A nanobody against a Sphingobacteriaceae DUF5615 protein

The starting design is a 117-residue nanobody (VHH) that rests all three CDRs and part of its framework against a DUF5615 domain-containing protein from a Sphingobacteriaceae bacterium. The structures and outcomes described here are all computed, and none has been checked by experiment.

Target: MKFLVDAQLTDLICEVLHKRNHDAIHVKQLPEGDATPDKTIIEVANAENRIVVTKDSDFYYSHIAKGKPNKLLLITTGNIKNNQLLSLLRAYIKFIEVLFRDHNFIELNANGIATRESLI

Starting design: QVQLVESGGGLVQAGGSLRLSCAASGIILSDYWMAWYRQDPGKQRALVARISTDGTTTYDDSVKGRFTISRDNAKNTVHLQMNSLKPEDTAVYYCNAWHTSRGDNYWGQGTQVTVSS

Here is the predicted structure of the unmutated complex.
């Protein structure tokens, strides 16, 4: 699968995803780097079929209202340390892989994974 | 060694036209997302126009209908046709090449565009 990790998340997420043979880039690798507008993040993600990985609920509201980004992994763990986030991601990455076969939106919170239809 | 070289900038009166060119060496431009950015004094670079590897284009709202980005694979160049120029279009314009999977990100030296009223 392909991923685009938002600027507010650690780029070490990309290393976890690469170890699972995924194509992952971080927003800092885009021409505008951390200053990349949300519109550009969505454009790149949709054009390349990338799952946007973010903490920002504005992407969730855009996903449910407009279907943009087409695929979203929303991190709702709150203010946890990077090592804790990476441990959660490592614990759930195989389930996330399976769930994205049939879903366009996945939430990762401190208690695990949830899915929702954007139409509800 | 990768080089992007912009040309075609200069001084033009309002309502006039310019065509910017970006020639690449050391890469094959058709593998890259190509873009033109502008920089005003004391500001960060801002996107003007972008063309993806499949030819899909994106424009800043301020230039839609006036500017056209295009790619010439035979010459390994990208162009920006700038029509109906306004004094607010005055800036240094930069060519950008970005590889989406490798993260390679190359910039030209810039070319000055000055639009007089």
């Amino acid at each position: 699968m392909k991923f685009l990790v938002d600027a507010q998340l650690t780029d070490l997420i990309c290393e976890v995803l690469h170890k699972r043979n995924h194509d992952a880039i971080h927003v800092k690798q885009l021409p505008e780097g951390d200053a990349t507008p949300d519109k550009t993040i969505i454009e790149v993600a949709n054009a390349e079929n990338r799952i946007v990985v973010t903490k920002d609920s504005d992407f969730y509201y855009s996903h449910i209202a407009k279907g943009k980004p087409n695929k979203l992994l929303l991190i709702t763990t709150g203010n946890i340390k990077n090592n804790q986030l990476l441990s959660l991601l490592r614990a759930y990455i195989k389930f996330i892989e399976v769930l994205f076969r049939d879903h366009n939106f996945i939430e990762l919170n401190a208690n695990g994974i949830a899915t929702r239809e954007s139409l509800i | 060694q990768v080089q992007l070289v912009e040309s075609g900038g200069g001084l033009v009166q309002a309502g006039g036209s310019l065509r910017l060119s970006c020639a690449a060496s050391g890469i094959i431009l058709s593998d890259y997302w190509m873009a033109w950015y502008r920089q005003d004094p004391g500001k960060q670079r801002a996107l003007v126009a972008r063309i993806s590897t499949d030819g899909t284009t994106t424009y800043d709202d301020s230039v839609k209908g006036r500017f056209t980005i295009s790619r010439d694979n035979a010459k390994n160049t990208v162009h920006l046709q700038m029509n109906s120029l306004k004094p607010e279009d005055t800036a240094v314009y930069y060519c950008n090449a970005w590889h989406t999977s490798r993260g390679d990100n190359y910039w030209g030296q810039g070319t000055q565009v000055t639009v007089s009223s």

Numbering runs sequentially along each chain, not by an antibody scheme. Binder W98 in CDR3 lies against target I25, L30, P31 and V44 and hydrogen-bonds to the backbone of target Q29. Binder N96 and N105 (CDR3) and Y37 and W107 (framework) gather around P31 in a target loop, with Y37 also reaching target E32.

Along a target helix, binder W33 in CDR1 covers V44, A47 and E48 and hydrogen-bonds to E48. In CDR2, binder R50 forms a salt bridge with target E43, and binder T58 hydrogen-bonds to the same glutamate. Binder T100 in CDR3 hydrogen-bonds to target E48 and, through its backbone, to the target's own R50. All substitutions are in the binder, and each variant is made from the incumbent, the best design so far.

Variant 1 combines N96→F, W98→I, S101→D and G103→V in CDR3. N96 and W98 share target P31, while S101 and G103 only graze the target. Together these substitutions may leave the binder far less potent than the incumbent, by prediction. No reliable pose emerges. Losing the broad tryptophan ring is a plausible cause, though it is not isolated.

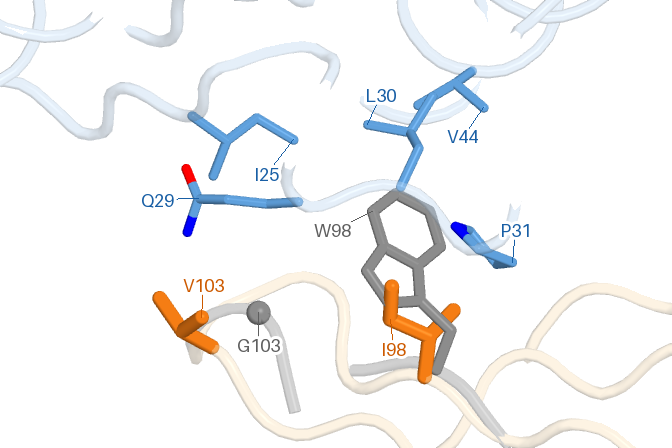
W98→I and G103→V laid onto the earlier pose, with old side chains gray, new ones orange and target I25, Q29, L30, P31 and V44 blue. The close-ups each come from a single predicted structure, whose polar contacts are dashed; the description keeps to bonds found in a majority of the models.

Variant 2 is built with R50→Q and N105→Y, replacing the arginine paired with target E43 and an asparagine against target P31. It is predicted to be much the weaker binder and cannot be placed with confidence. Glutamine cannot form the salt bridge, and tyrosine may crowd the target loop.

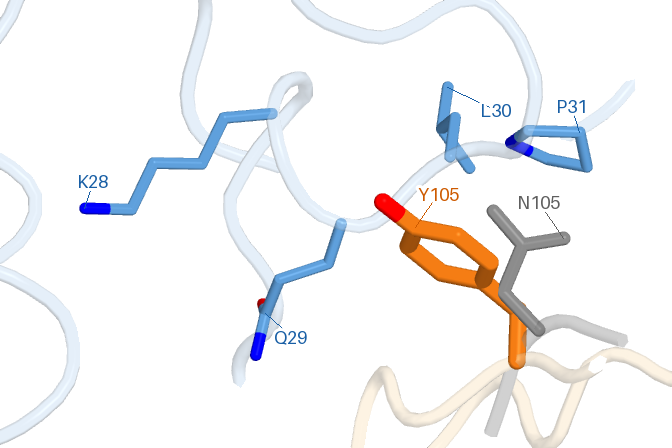
N105→Y beside target K28, Q29, L30 and P31.

Variant 3 carries W98→F, S101→A, R102→K and N105→D. W98 and N105 both meet target P31, whereas S101 and R102 make only glancing contact. Predicted binding versus the incumbent: far weaker. The pose is uncertain. Phenylalanine is aromatic but smaller than tryptophan and has no ring NH to offer the target Q29 backbone, which may matter.

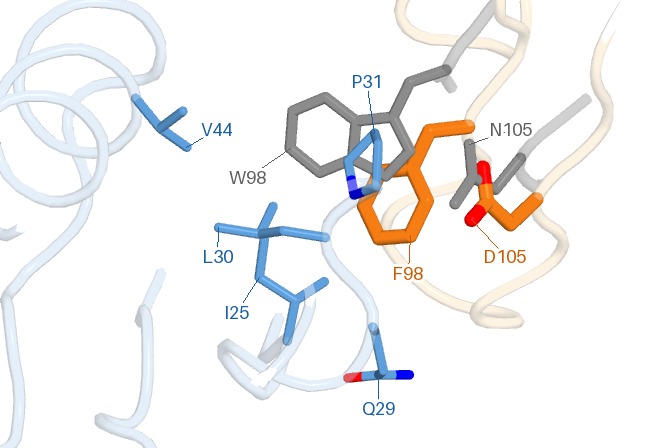
W98→F and N105→D with target I25, Q29, L30, P31 and V44.

Variant 4 makes T58→G, W98→M, S101→R and R102→K, changing a partner of target E43, the ring on the target's hydrophobic patch and two peripheral residues. The set is expected to make the binder far less potent than the incumbent. No dependable complex results. Glycine lacks the threonine hydroxyl, and flexible methionine probably covers the patch poorly.

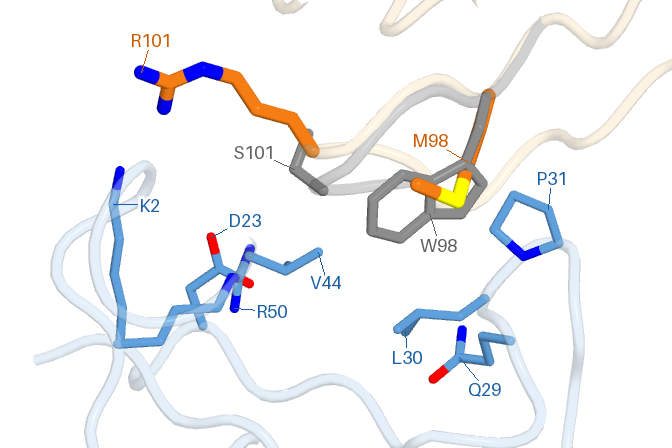
W98→M and S101→R laid onto the earlier pose, near target D23, Q29, L30, P31, V44 and R50.

Variant 5 is built with T58→K and W98→I, where the old residues hydrogen-bond to target E43 and Q29 respectively. It is modelled as by far the weaker binder, with no settled pose. Lysine could in principle pair with the glutamate, but any such benefit apparently fails to offset losing the hydroxyl and the ring.

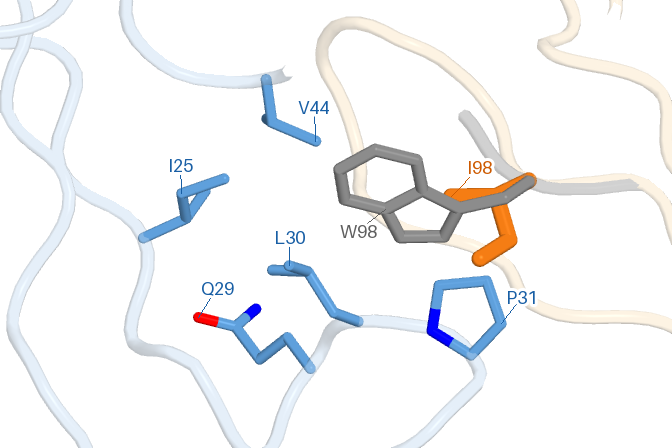
W98→I laid onto the earlier pose, among target I25, Q29, L30, P31 and V44.

Variant 6 pairs T100→L with S101→G. T100 bonds to target E48 and R50, and S101 skims target D23, I25 and R50. Computed binding versus the incumbent: much weaker. Its placement is unresolved. Leucine puts a nonpolar group beside charged residues, and glycine may loosen CDR3.

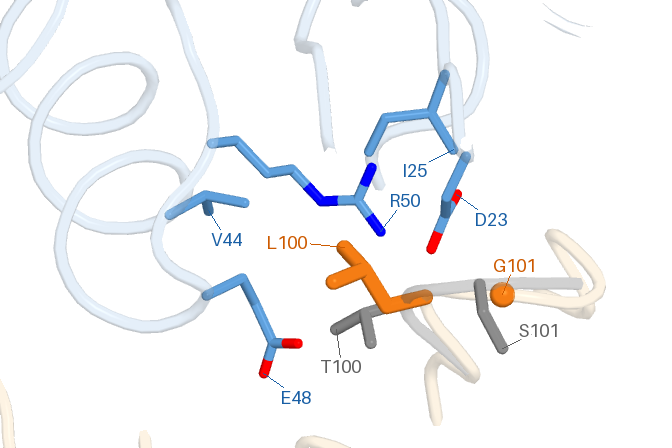
T100→L and S101→G near target D23, I25, V44, E48 and R50.

Variant 7 pairs H99→D with T100→S. H99 has no steady target contact, and T100 sits against target E48. The pair is predicted to make the binder more potent, and this variant becomes the incumbent. S100 hydrogen-bonds to target E48 and R50, and binder W33 gains packing on target E43. A small hydroxyl side chain seems to suit this charged spot, although D99, still without a lasting contact, could contribute indirectly.

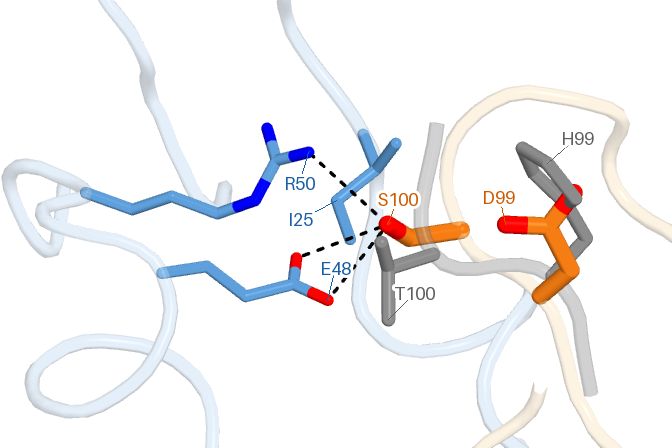
T100→S and H99→D with target I25, E48 and R50.

Variant 8 is built from the new incumbent with W33→P and S100→I, replacing residues that both hydrogen-bond to target E48. It is predicted to be much the weaker binder, and no convincing pose is found. Neither new side chain can donate a hydrogen bond, and proline may also distort CDR1.

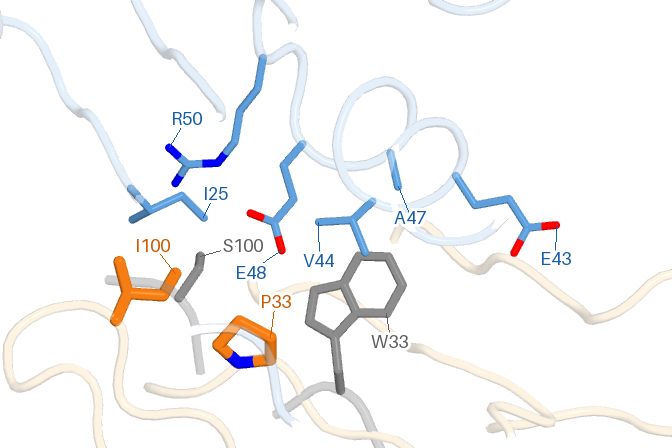
W33→P and S100→I near target I25, E43, V44, A47, E48 and R50.

Variant 9 makes R50→K and N105→T. In this incumbent, binder R50 forms salt bridges with target E32 and E43, while N105 brushes target L30 and P31. Expected binding versus the incumbent: far weaker. The new contacts cannot be assigned. Lysine keeps the charge, so arginine's reach and forked tip may be what counts, unless the branched threonine is responsible.

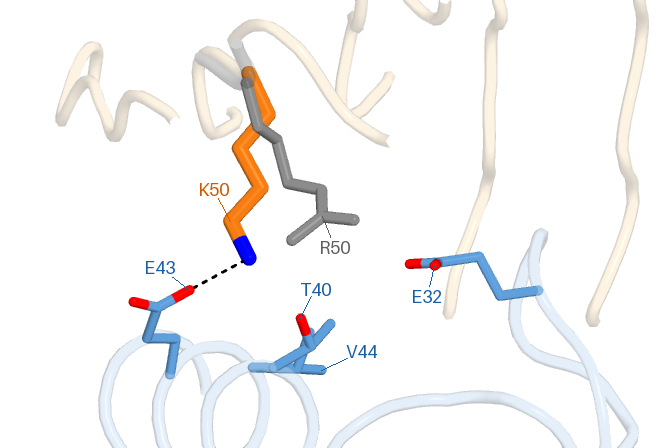
R50→K with target E32, T40, E43 and V44.

Variant 10 combines R50→H, T58→A, Y59→Q and W98→M. Binder R50 and T58 hold target E43, Y59 grazes target K39, and W98 covers the hydrophobic patch. These changes are predicted to render the binder far less potent than the incumbent. It has no trustworthy pose, plausibly because polar and nonpolar anchors are removed together.

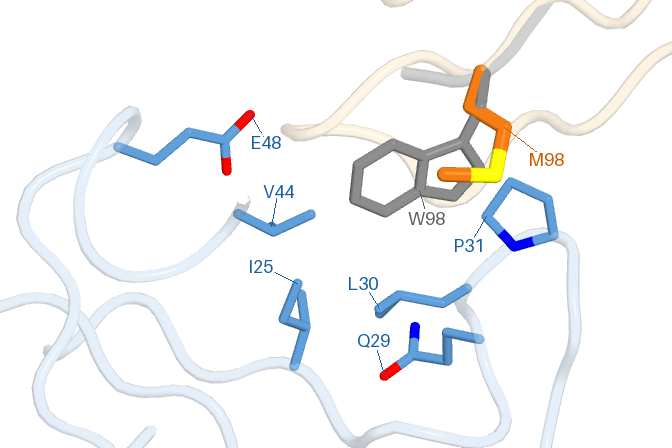
W98→M laid onto the earlier pose, with target I25, Q29, L30, P31, V44 and E48.

Variant 11 is built with W33→L and S100→E. W33 lies along the target helix, and S100 bonds to target E48 and R50. The variant is computed to be much the weaker binder, without a defined pose. Leucine offers less surface than tryptophan, and the new glutamate may repel target E48.

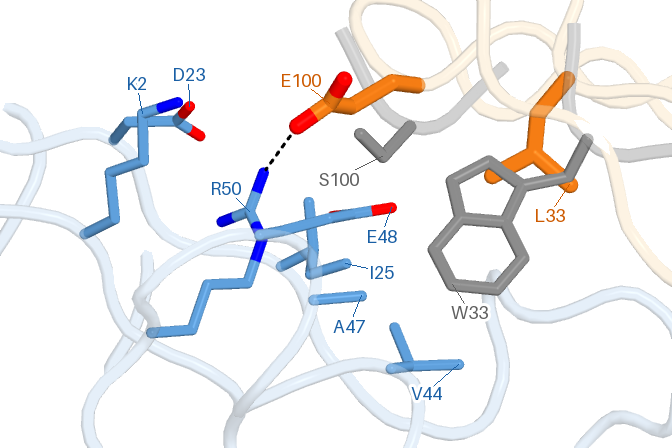
S100→E and W33→L near target I25, V44, A47, E48 and R50.

Variant 12 makes D104→E and N105→S in CDR3. D104 has no persistent target contact, and N105 lightly touches target L30 and P31. Predicted binding versus the incumbent: stronger, so both substitutions carry forward. E104 also lacks a steady partner, and S105 just reaches target P31. Binder S100 now bonds to target R50 through its backbone instead of its side chain, while W33 loses its packing on target E43 and Y37 loses a hydrogen bond to target E32. These contacts do not explain the gain.

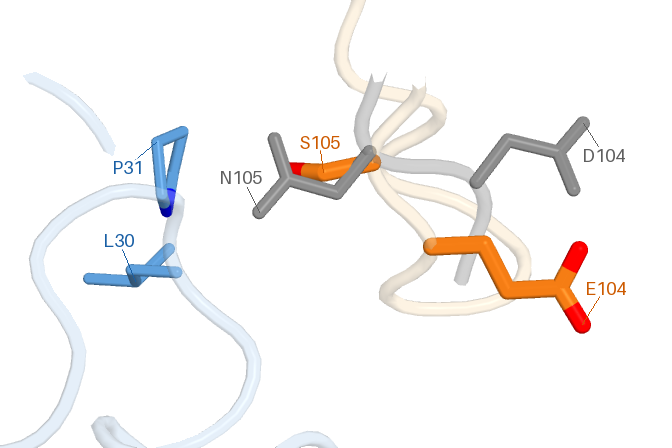
N105→S and D104→E with target L30 and P31.

Variant 13 joins D54→G in CDR2 to R102→K in CDR3. D54 makes no regular contact, and R102 skims target Q29. The pair is expected to leave the binder about as potent as the incumbent, which stays in place. G54 is likewise unengaged and K102 still skims Q29, consistent with peripheral positions that tolerate these changes.

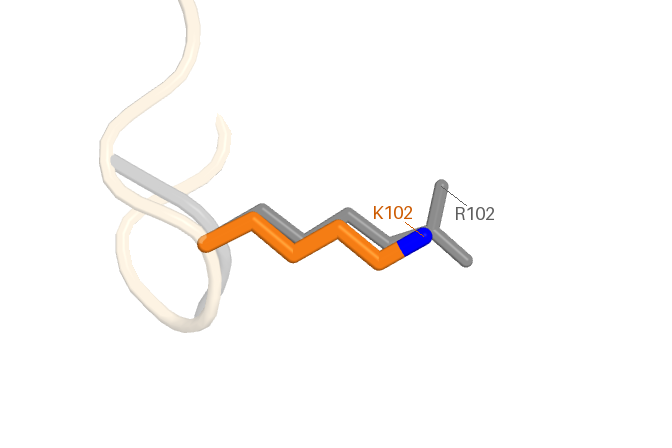
R102→K, with no target residue close enough to draw.

Variant 14 is built with S100→G, R102→N, G103→P and S105→D. S100 bonds to target E48 and R50, and the others lie lightly along target I25, Q29 and P31. It is predicted to be by far the weaker binder, and its position is indeterminate. The hydroxyl at 100 is gone, and relocating a glycine while adding a proline probably reshapes CDR3.

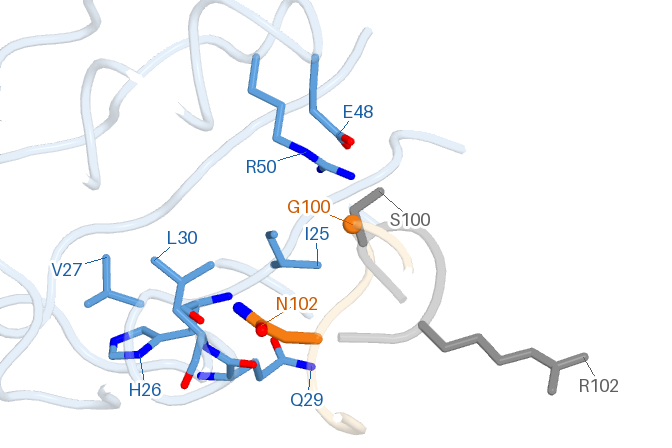
S100→G and R102→N laid onto the earlier pose, near target I25, Q29, L30, E48 and R50.

Variant 15 makes R50→F and N96→T, replacing the salt bridge partner of target E43 and a side chain resting on target P31. Modelled binding versus the incumbent: far weaker. No credible pose is obtained. Phenylalanine cannot balance a carboxylate's charge, a possible cause, though binder R50 is never changed alone.

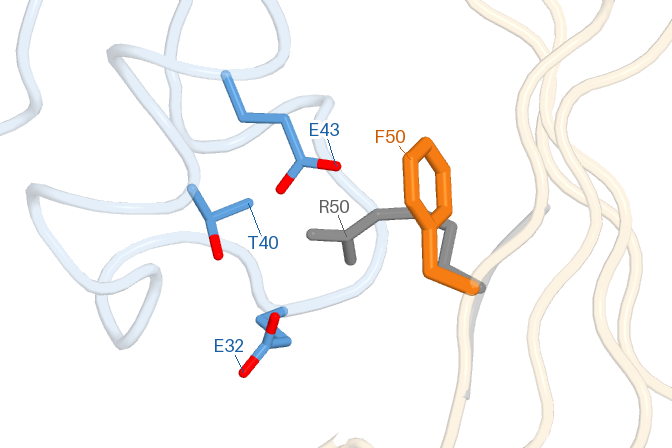
R50→F laid onto the earlier pose, with target E32, T40 and E43.

Variant 16 combines W98→Q, S100→D, R102→S and G103→E. W98 covers the hydrophobic patch, S100 bonds to target E48, and the other two graze target Q29. The combination is predicted to make the binder much less potent than the incumbent. The complex is poorly defined. Besides losing the ring, CDR3 becomes more negative, which probably suits this glutamate-rich face badly.

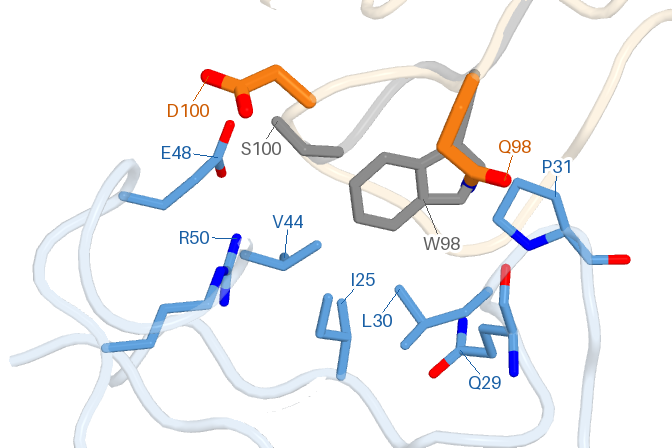
W98→Q and S100→D laid onto the earlier pose, among target I25, Q29, L30, P31, V44, E48 and R50.

Variant 17 is built with S100→E and S105→R, replacing serines that bond to target E48 and brush target P31. It is expected to be much the weaker binder and lacks a reliable pose. Long charged side chains may fit neither site, and glutamate again brings a like charge toward target E48.

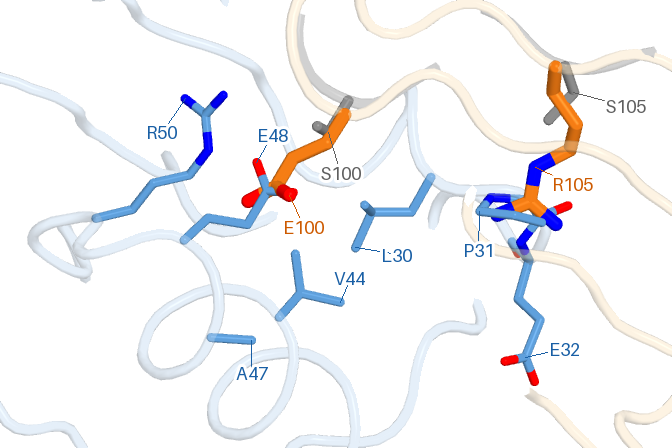
S100→E and S105→R laid onto the earlier pose, near target L30, P31, E32, E48 and R50.

Variant 18 makes N96→L and G103→Y. N96 rests on target P31, and G103 is in faint contact with target I25 and Q29. Predicted binding versus the incumbent: far weaker. No clear placement emerges. The loop may need glycine's flexibility at 103, or asparagine's polar tip at 96.

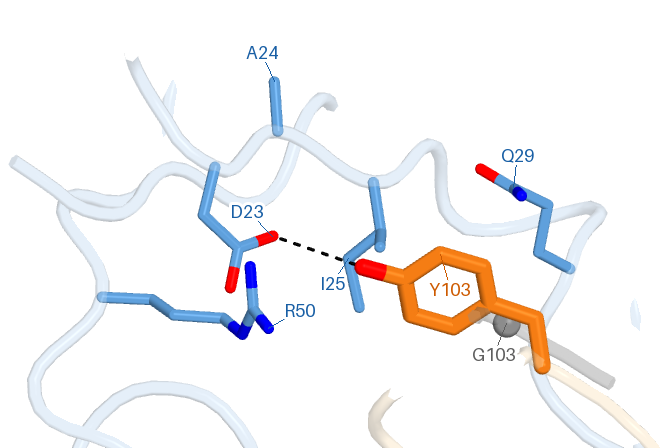
G103→Y near target D23, A24, I25, Q29 and R50.

Variant 19 combines Y32→F in CDR1, S52→N and D54→G in CDR2, and R102→K in CDR3. R102 grazes target Q29, and the rest have no steady contact. The set is predicted to render the binder more potent than the incumbent, and all four are kept. The K102 backbone hydrogen-bonds to target Q29, N52 just reaches target A47, and binder S100 gains packing on target E48, while F32 and G54 remain unengaged. Since D54→G and R102→K together change little in variant 13, the gain likely depends on Y32→F, S52→N or both, perhaps in concert with that pair.

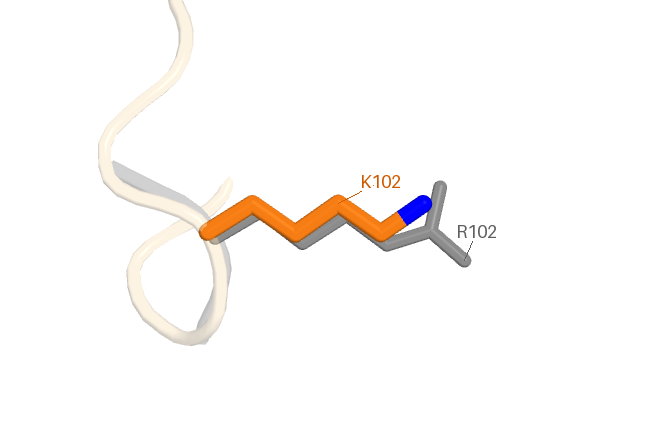
R102→K, with no target residue within drawing range.

Variant 19 is the best design overall and is predicted to bind far more strongly than the start. It carries Y32→F, S52→N, D54→G, H99→D, T100→S, R102→K, D104→E and N105→S, and its modelled interface is confidently placed.

Final design: QVQLVESGGGLVQAGGSLRLSCAASGIILSDFWMAWYRQDPGKQRALVARINTGGTTTYDDSVKGRFTISRDNAKNTVHLQMNSLKPEDTAVYYCNAWDSSKGESYWGQGTQVTVSS

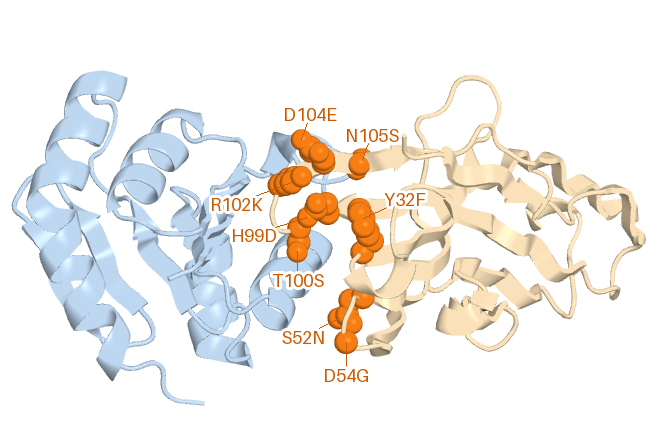
The final complex, with the target pale blue, the binder pale orange and side chains that differ from the start as orange spheres.

The predictions favor a binder that keeps tryptophan at 98, over target I25, L30, P31 and V44, and at 33, along the target helix by E48. Each supplies a broad surface and a hydrogen bond. They also favor arginine at binder position 50 and threonine at 58 for target E43, a small hydroxyl side chain at 100 beside target E48 and R50, and binder Y37, N96 and W107 around target P31. The backbone at binder position 102 adds a bond to target Q29.

The predictions disfavor variants that replace binder W33, R50, T58, N96, W98 or G103, put a nonpolar residue, an acid or glycine at 100, or put a bulky or charged residue at 105. Because substitutions always come in groups, each single-position preference is an inference. The predicted gains come from mostly modest changes around the edge of the interface that leave its anchors intact.